# Designing a minibinder against ribosomal protein eL22

A binder at this site on eL22, a protein of the large ribosomal subunit, faces a problem of mixed chemistry. Aliphatic and aromatic side chains lie among acids, lysines and exposed loop backbone. Covering the nonpolar groups can be rewarding, but any polar group buried along with them needs a partner to replace the water it loses.

The target sequence is: MAPRVPRGKKLVQNFNIDISDPAGDKIIDPAAFEKFLHDRIKVQGQTGNLGDVVTITRNGTDSIAVATKGPFSKRYLKYLSKKFLKKNKVREYLRVIAVNKNTYKLKYFNISNQEEEAEE

The starting binder, a 78-residue minibinder, is: SEEEEENEEMYLKIKAKAQRYIRYAKANGLPGPPKELYEIIKEAEKAFKNIDFEKQRKELKEVRKELKKVVKKIRKAQ

Computation is the sole source of the structures and binding effects described here, and none is measured.

The binder lays its first helix across the site, while its third helix reaches the target's C-terminal tail. Every replacement is made in the binder. Each variant is built on and compared with the incumbent, the best design so far, and its replacements carry forward only if it takes that role.

## The first helix around Ile27 and Tyr93

L12G removes a leucine that only grazes the target's Ile27, Asn88 and Val90. The L12G variant is predicted to bind the target far worse. No reliable pose emerges, so there are no new contacts to inspect. Glycine may leave a gap at the edge of the nonpolar patch, and its flexibility may also weaken the helix.

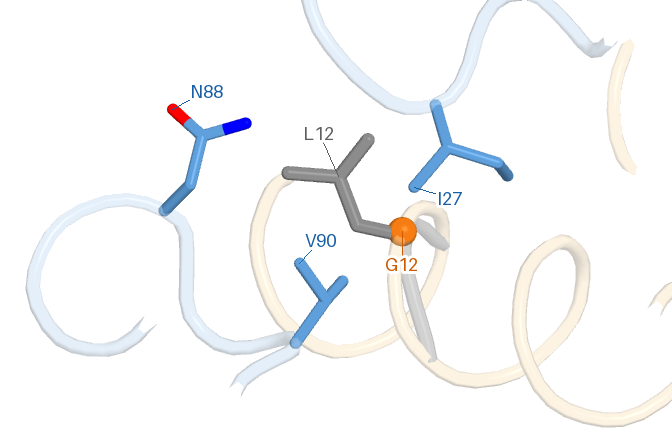
L12G on the incumbent's pose near Ile27, Asn88 and Val90, with the old side chain gray, the new one orange and target residues blue. Each close-up shows one of several predicted models, with close polar atoms joined by dashes; the description keeps to bonds found in a majority of the models.

A16E+K17R changes an alanine nestled against the target's Ile27, Val90 and Tyr93, and a lysine resting on that same tyrosine. The predicted effect is much weaker binding, with no dependable placement of the binder. Pushing a carboxylate into a tight nonpolar space is a plausible cause, although the arginine may contribute.

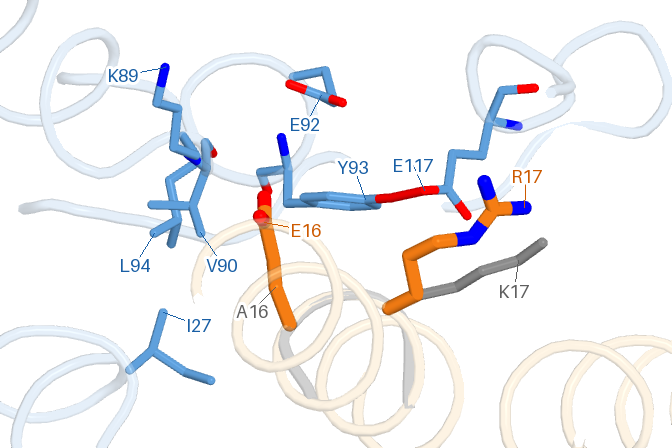
A16E+K17R on the incumbent's pose, with the target's Ile27, Val90, Glu92 and Tyr93.

K13W+R75M alters two helices. The binder's Lys13 lies against the target's Lys89 and Tyr93 and forms a salt bridge with Glu92, while its Arg75 hydrogen-bonds to the target's Ser112 backbone and touches Glu116. The pair seems to diminish the computed affinity sharply, and the pose becomes uncertain. Two positive charges disappear from beside acidic residues, and either loss, or the bulk of tryptophan, could be responsible.

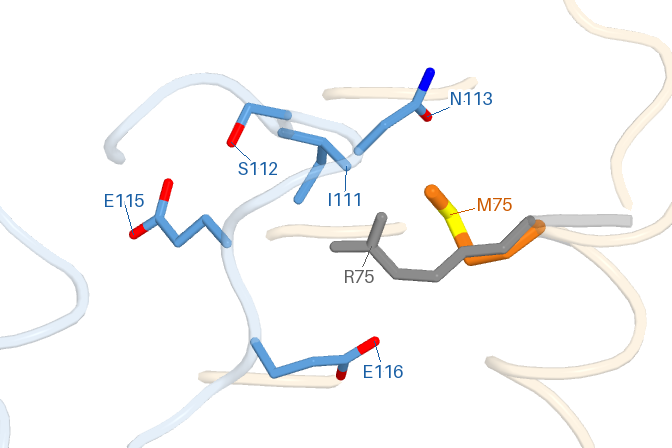
R75M on the incumbent's pose, beside the target's Ser112, Glu115 and Glu116.

A16S adds just a hydroxyl to the alanine facing the target's Ile27, Val90 and Tyr93. Should the binder carry A16S, its predicted affinity will fall steeply. The model finds no convincing pose. A hydroxyl is costly to bury without a partner, and serine favors helices less than alanine does, so this position appears sensitive even to a tiny polar addition.

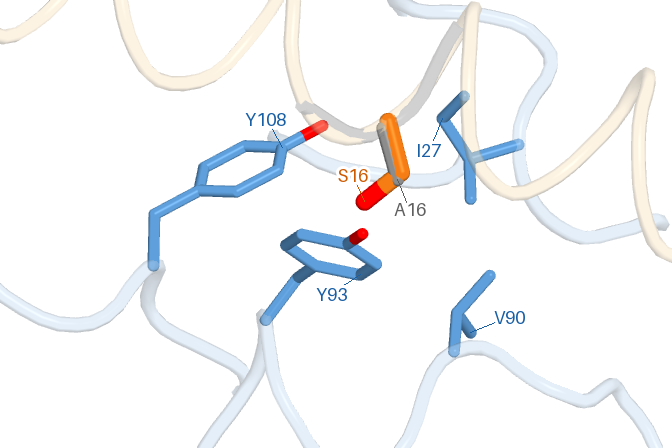
A16S on the incumbent's pose, among the target's Ile27, Val90, Tyr93 and Tyr108.

## Contacts with the target's loops

K15R+R20H replaces two basic residues. The binder's Lys15 touches the target's Ile27 and hydrogen-bonds to the Lys26 backbone. Its Arg20 lies against the target's Tyr108, Phe109 and Ile111, bonds to the backbone of Phe109 and Asn110, and pairs with Glu115. This variant is expected to bind worse.

Arg15 keeps Ile27 and bonds to the target's Asp25 backbone, but sits close to the like charge of Lys26. His20 retains Tyr108, Ile111 and the Phe109 hydrogen bond, while losing the Asn110 bond and the salt bridge. The binder's Gln19 also lets go of Tyr108, and its Arg75 loses the bond to Ser112. Histidine may be too short for this position, but the two replacements cannot be separated.

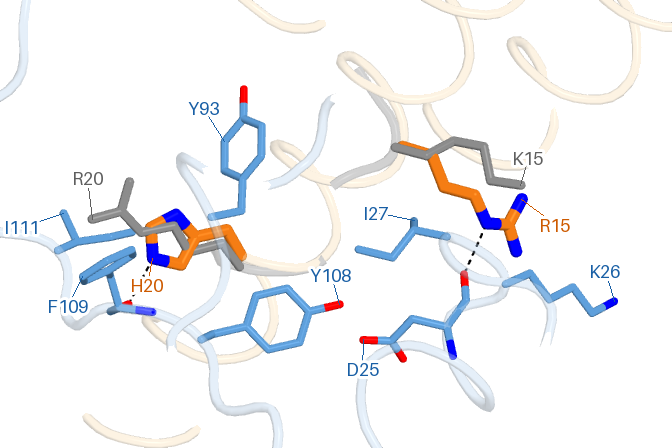
K15R+R20H with the target's Asp25, Lys26, Ile27, Tyr108, Phe109 and Ile111.

K13Y+K17S exchanges both binder lysines that rest on the target's Tyr93, including the one paired with Glu92. Binding is expected to get much weaker, and no trustworthy pose results. A lysine offers a flexible hydrocarbon stem as well as a charge, and perhaps neither a rigid ring nor a short serine can cover Tyr93 in the same way.

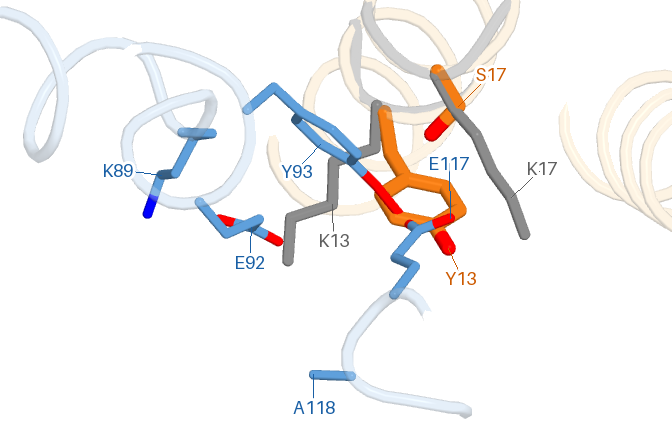
K13Y+K17S on the incumbent's pose, near the target's Lys89, Glu92 and Tyr93.

K15R+Y21N changes the lysine beside the target's Lys26 and Ile27, together with a tyrosine that leans on the target's Ile111. The combination seems to diminish the modelled affinity greatly, leaving the binder's placement unresolved. Since Arg15 has already appeared in a well-defined complex, suspicion falls more on Asn21, which gives up a broad nonpolar face and is a poor helix former.

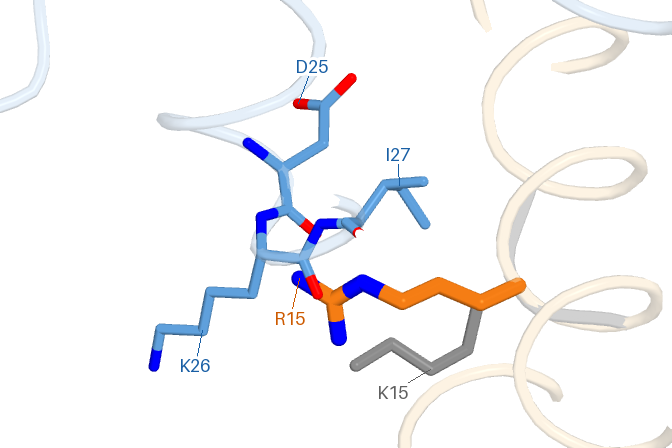
K15R on the incumbent's pose, beside the target's Asp25, Lys26 and Ile27.

## The surface from Asp25 to Ile111

Q19F replaces a glutamine that lies against the target's Asp25 and Tyr108. Should the binder carry Q19F, its computed affinity will rise, and this variant becomes the incumbent. Phe19 keeps both neighbors, and the binder's Leu12 now settles against the target's Ile27. An aromatic ring probably covers Tyr108 better than a flexible amide does, and it costs less to remove from water.

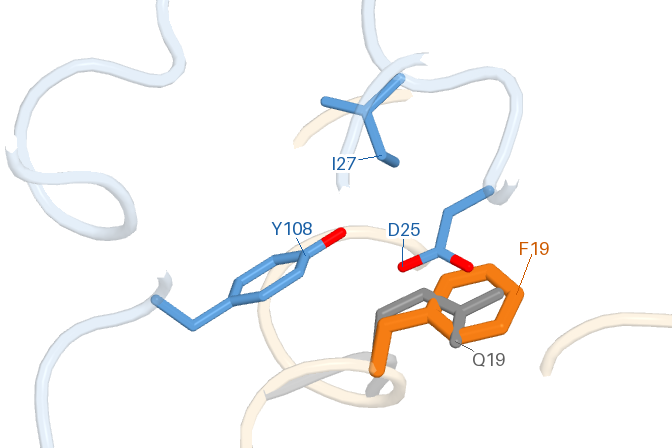
Q19F with the target's Asp25, Ile27 and Tyr108.

L12V+Y24H shrinks two side chains, the leucine now touching the target's Ile27 and a tyrosine touching its Asn110 and Ile111. The L12V+Y24H variant is predicted to bind better, and both replacements join Phe19 in the incumbent. Val12 only brushes Ile27, Asn88 and Val90, and His24 keeps Ile111 alone. These reduced contacts do not explain the gain, and neither replacement can claim it. Valine does preserve some of the nonpolar bulk that glycine lacks.

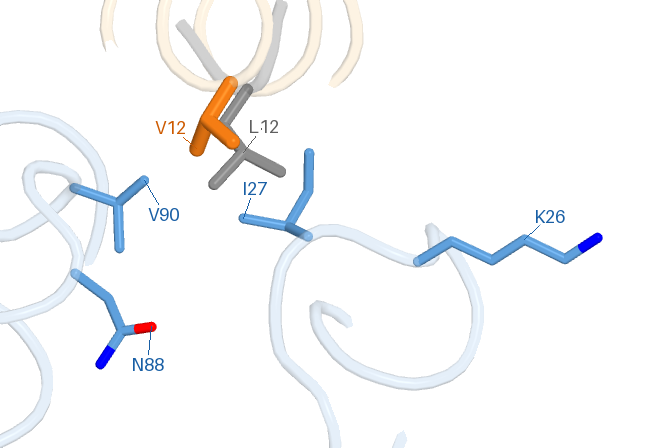
L12V near the target's Lys26, Ile27, Asn88 and Val90.

## The Tyr93 face and the target's tail

K13D+R64N reverses the charge of the lysine that touches the target's Lys89, Glu92 and Tyr93, and replaces an arginine with no lasting target contact. The computed effect is far weaker binding. Asp13 touches and hydrogen-bonds to Tyr93, but it loses Lys89 and puts a negative charge near Glu92. Asn64 has no steady partner either. Repulsion in place of a salt bridge is the simplest reading, though an effect of Asn64 on the fold remains possible.

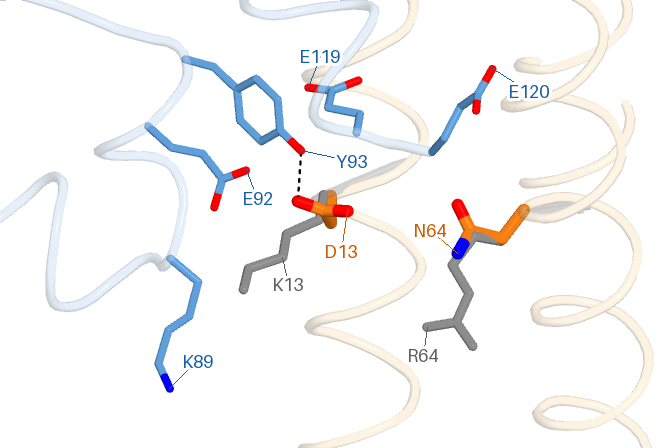
K13D+R64N with the target's Lys89, Glu92, Tyr93, Glu119 and Glu120.

A16W+V71R enlarges the alanine against the target's Ile27 and Tyr93, and a third-helix valine that touches the target's Glu117. These replacements seem to diminish the predicted affinity severely, and no credible pose is found. Tryptophan probably cannot fit where a methyl group sits. Arg71 clouds the comparison, but the result agrees with the other variants at position 16.

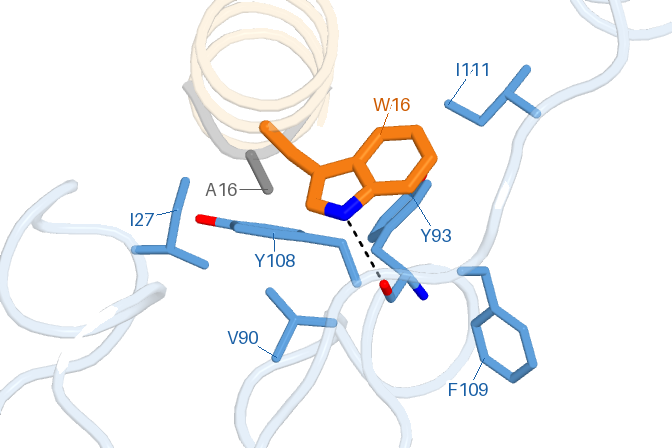
A16W among the target's Ile27, Val90, Tyr93 and Tyr108.

K13M+R75K changes the lysine bridging to the target's Glu92, and the arginine that bonds to its Ser112 backbone and now touches Asn113 and Glu115. Should the binder carry both, its modelled affinity will drop a long way. Met13 holds only Tyr93, losing Lys89 and Glu92, and Lys75 makes no persistent contact. Methionine mimics the stem of lysine without its polar tip, which may matter, but the losses at position 75 could also count.

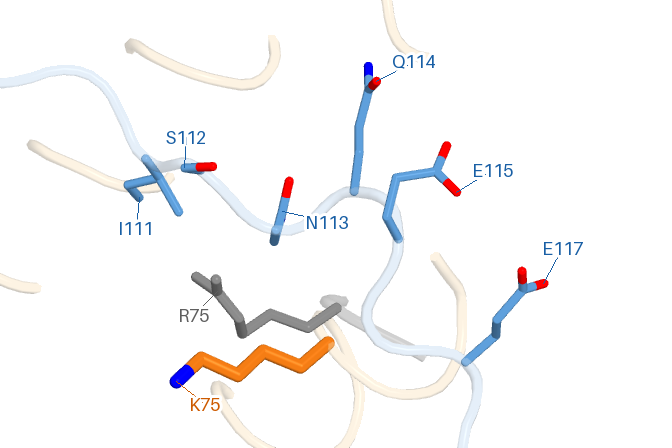
R75K beside the target's Ile111, Ser112, Asn113 and Glu115.

## The rim at Asp25 and Ile27

K15L replaces a lysine whose one steady contact in the incumbent is the target's Ile27. The K15L variant is expected to bind far worse. Leu15 still touches Ile27, but the binder shifts: its Phe19 loses a contact with Ile27, and its Arg20 loses both the packing on Phe109 and the salt bridge to Glu115. A long side chain with a polar, positive end may help seat the helix near the target's Asp25, so a nonpolar neighbor does not by itself justify a nonpolar replacement.

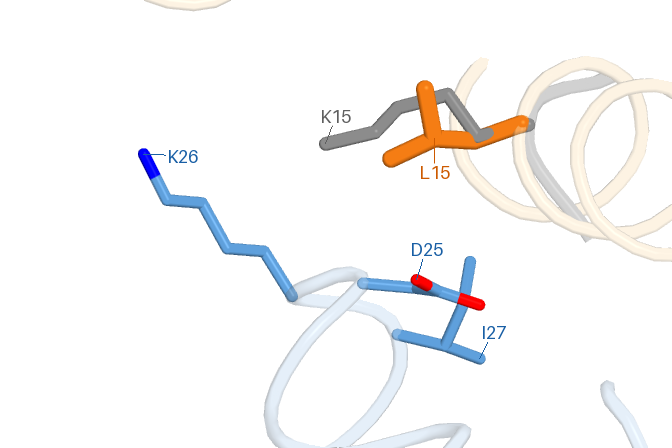
K15L with the target's Asp25, Lys26 and Ile27.

K15R+R75H changes that same lysine on the target's Ile27, along with the arginine contacting its Ser112, Asn113 and Glu115. Binding is predicted to get stronger, and both replacements enter the incumbent. Arg15 keeps Ile27 and adds a hydrogen bond to the target's Asp25 backbone. His75 only skims Ile111 and Ser112, and the binder's Phe19 loses Ile27.

The new hydrogen bond may help, but K15R is never tested alone and also appears in two variants predicted to bind worse. The result does suggest that the contacts of Arg75 are dispensable in this setting.

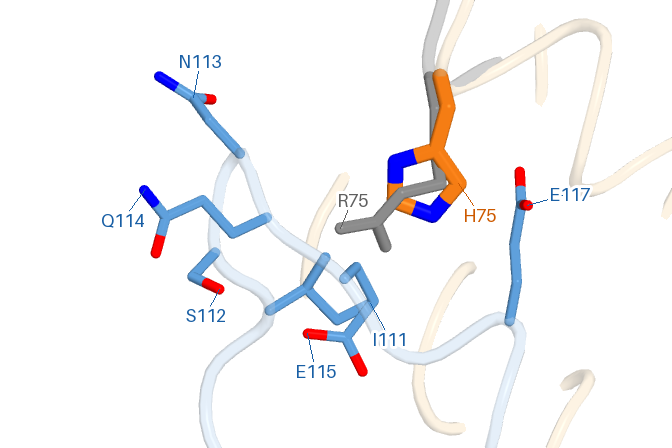
R75H beside the target's Ile111, Ser112, Asn113 and Glu115.

## The charged contacts along the first helix

K13Q+R20M removes two salt bridges, from the binder's Lys13 to the target's Glu92 and from its Arg20 to Glu115, along with the arginine's bonds to the Phe109 and Asn110 backbone. The pair seems to leave the modelled affinity intact, and the incumbent stays. Gln13 keeps Lys89 and Tyr93 and hydrogen-bonds to the Lys89 backbone, while Met20 lies against the target's Tyr93, Tyr108 and Ile111. The new bond and packing plausibly offset the losses, since exposed salt bridges often contribute little in water.

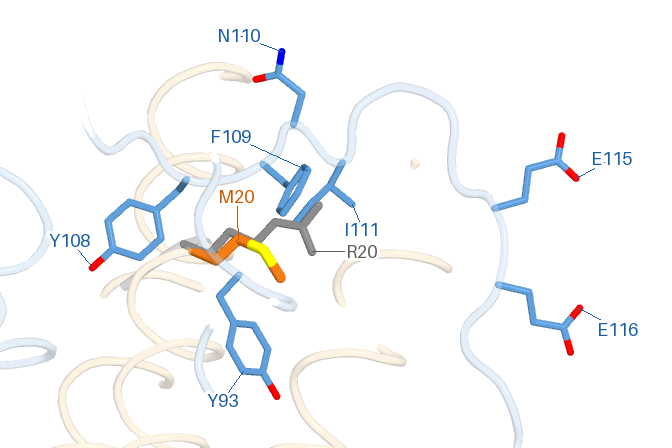
R20M with the target's Tyr93, Tyr108, Phe109, Asn110, Ile111 and Glu115.

R20M+E54H replaces the arginine along the target's Tyr108 to Ile111 stretch, and a third-helix glutamate with no stable target contact. Should the binder carry this pair, its predicted affinity will hold steady, so neither is retained. Met20 again meets Tyr93, Tyr108 and Ile111, and His54 finds no regular partner. A long, flexible chain apparently serves here through packing, which the shorter histidine ring may do less well.

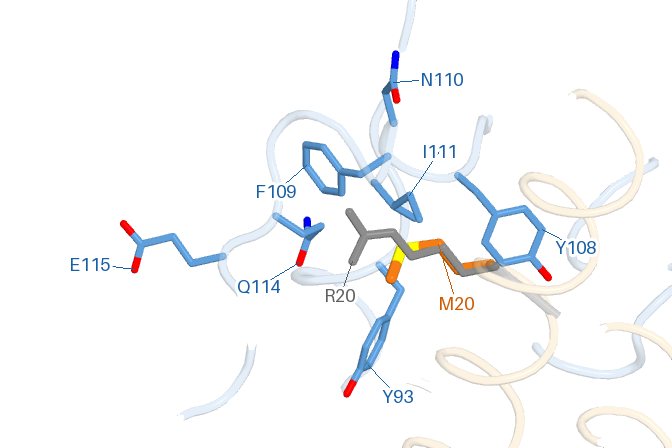
R20M near the target's Tyr93, Tyr108, Ile111 and Glu115.

K13G+R15A cuts back the lysine on the target's Lys89, Glu92 and Tyr93, and the arginine on its Asp25 and Ile27. This variant is predicted to bind far worse, and it has no well-defined pose. Both flanks of the binder's Ala16 lose their packing and polar groups at once, and glycine may loosen the helix too.

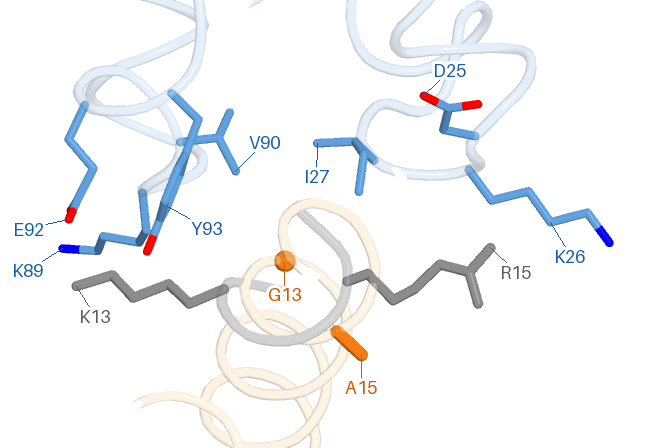
K13G+R15A on the incumbent's pose, with the target's Asp25, Ile27, Lys89, Glu92 and Tyr93.

E6R+K13Q changes a glutamate with no sustained target contact and the lysine paired with the target's Glu92. The expected effect is that binding gets neither stronger nor weaker, and the incumbent stands. Arg6 gains no steady partner. Gln13 touches the target's Tyr93 and again bonds to the Lys89 backbone, while the binder's Val12 gains Ile27. Unlike aspartate and methionine, glutamine keeps a link to Lys89, which may be why it can stand in for lysine.

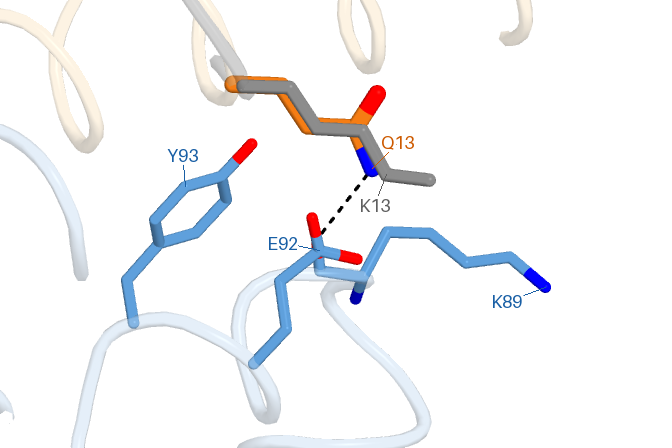
K13Q with the target's Lys89, Glu92 and Tyr93.

E9T shortens a glutamate that rests against the target's Lys89. It seems to leave the computed affinity much as it is, and is not carried forward. Thr9 makes the same contact, suggesting that this peripheral position does not depend on a negative charge.

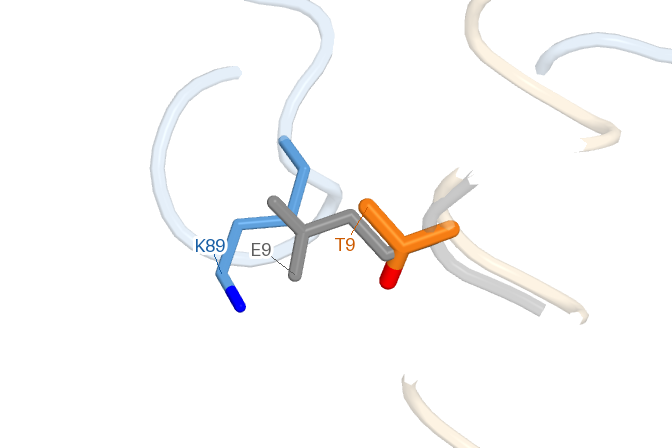
E9T beside the target's Lys89.

## What the target wants

The best design overall carries L12V+K15R+Q19F+Y24H+R75H. It is predicted to bind far better than the starting design, with a confidently modelled interface.

Its sequence is: SEEEEENEEMYVKIRAKAFRYIRHAKANGLPGPPKELYEIIKEAEKAFKNIDFEKQRKELKEVRKELKKVVKKIHKAQ

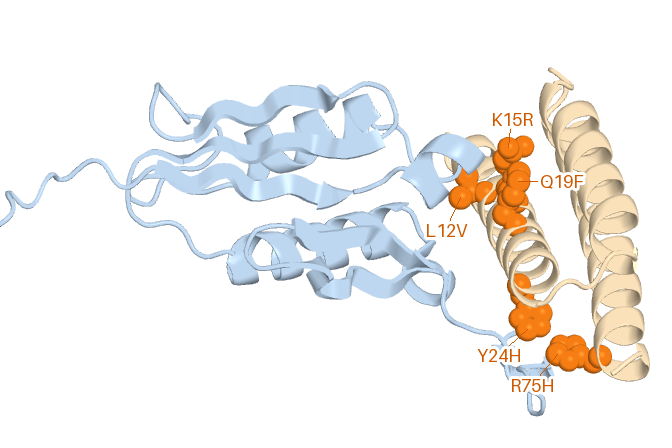
The whole final complex, with the target pale blue, the binder pale orange and the side chains that differ from the start as orange spheres.

The predictions favor an interface carried by the binder's first helix. They favor alanine at position 16, against the target's Ile27 and Tyr93, and phenylalanine at 19 against Tyr108, the only gain traced to a single replacement. Position 12 suits valine or leucine.

Around that center, they favor long side chains with polar ends: lysine or glutamine at 13, reaching the target's Lys89 and Tyr93, and arginine or lysine at 15, over Ile27. Position 20 accepts arginine or methionine against Tyr108 and Ile111. The binder's Lys17 on Tyr93 and Tyr21 on Ile111 look worth keeping, though they are changed only in pairs. Its Arg23 forms salt bridges with the target's Asp21 and Asp25 but is never varied. Histidine is accommodated at 24 and 75, and the replacements tried at 6, 9 and 54 appear to matter little.

The predictions disfavor glycine at 12, serine at 16 and leucine at 15. On the weaker evidence of paired replacements, they also disfavor charge or bulk at 16, histidine at 20, and acidic, aromatic or wholly nonpolar residues at 13.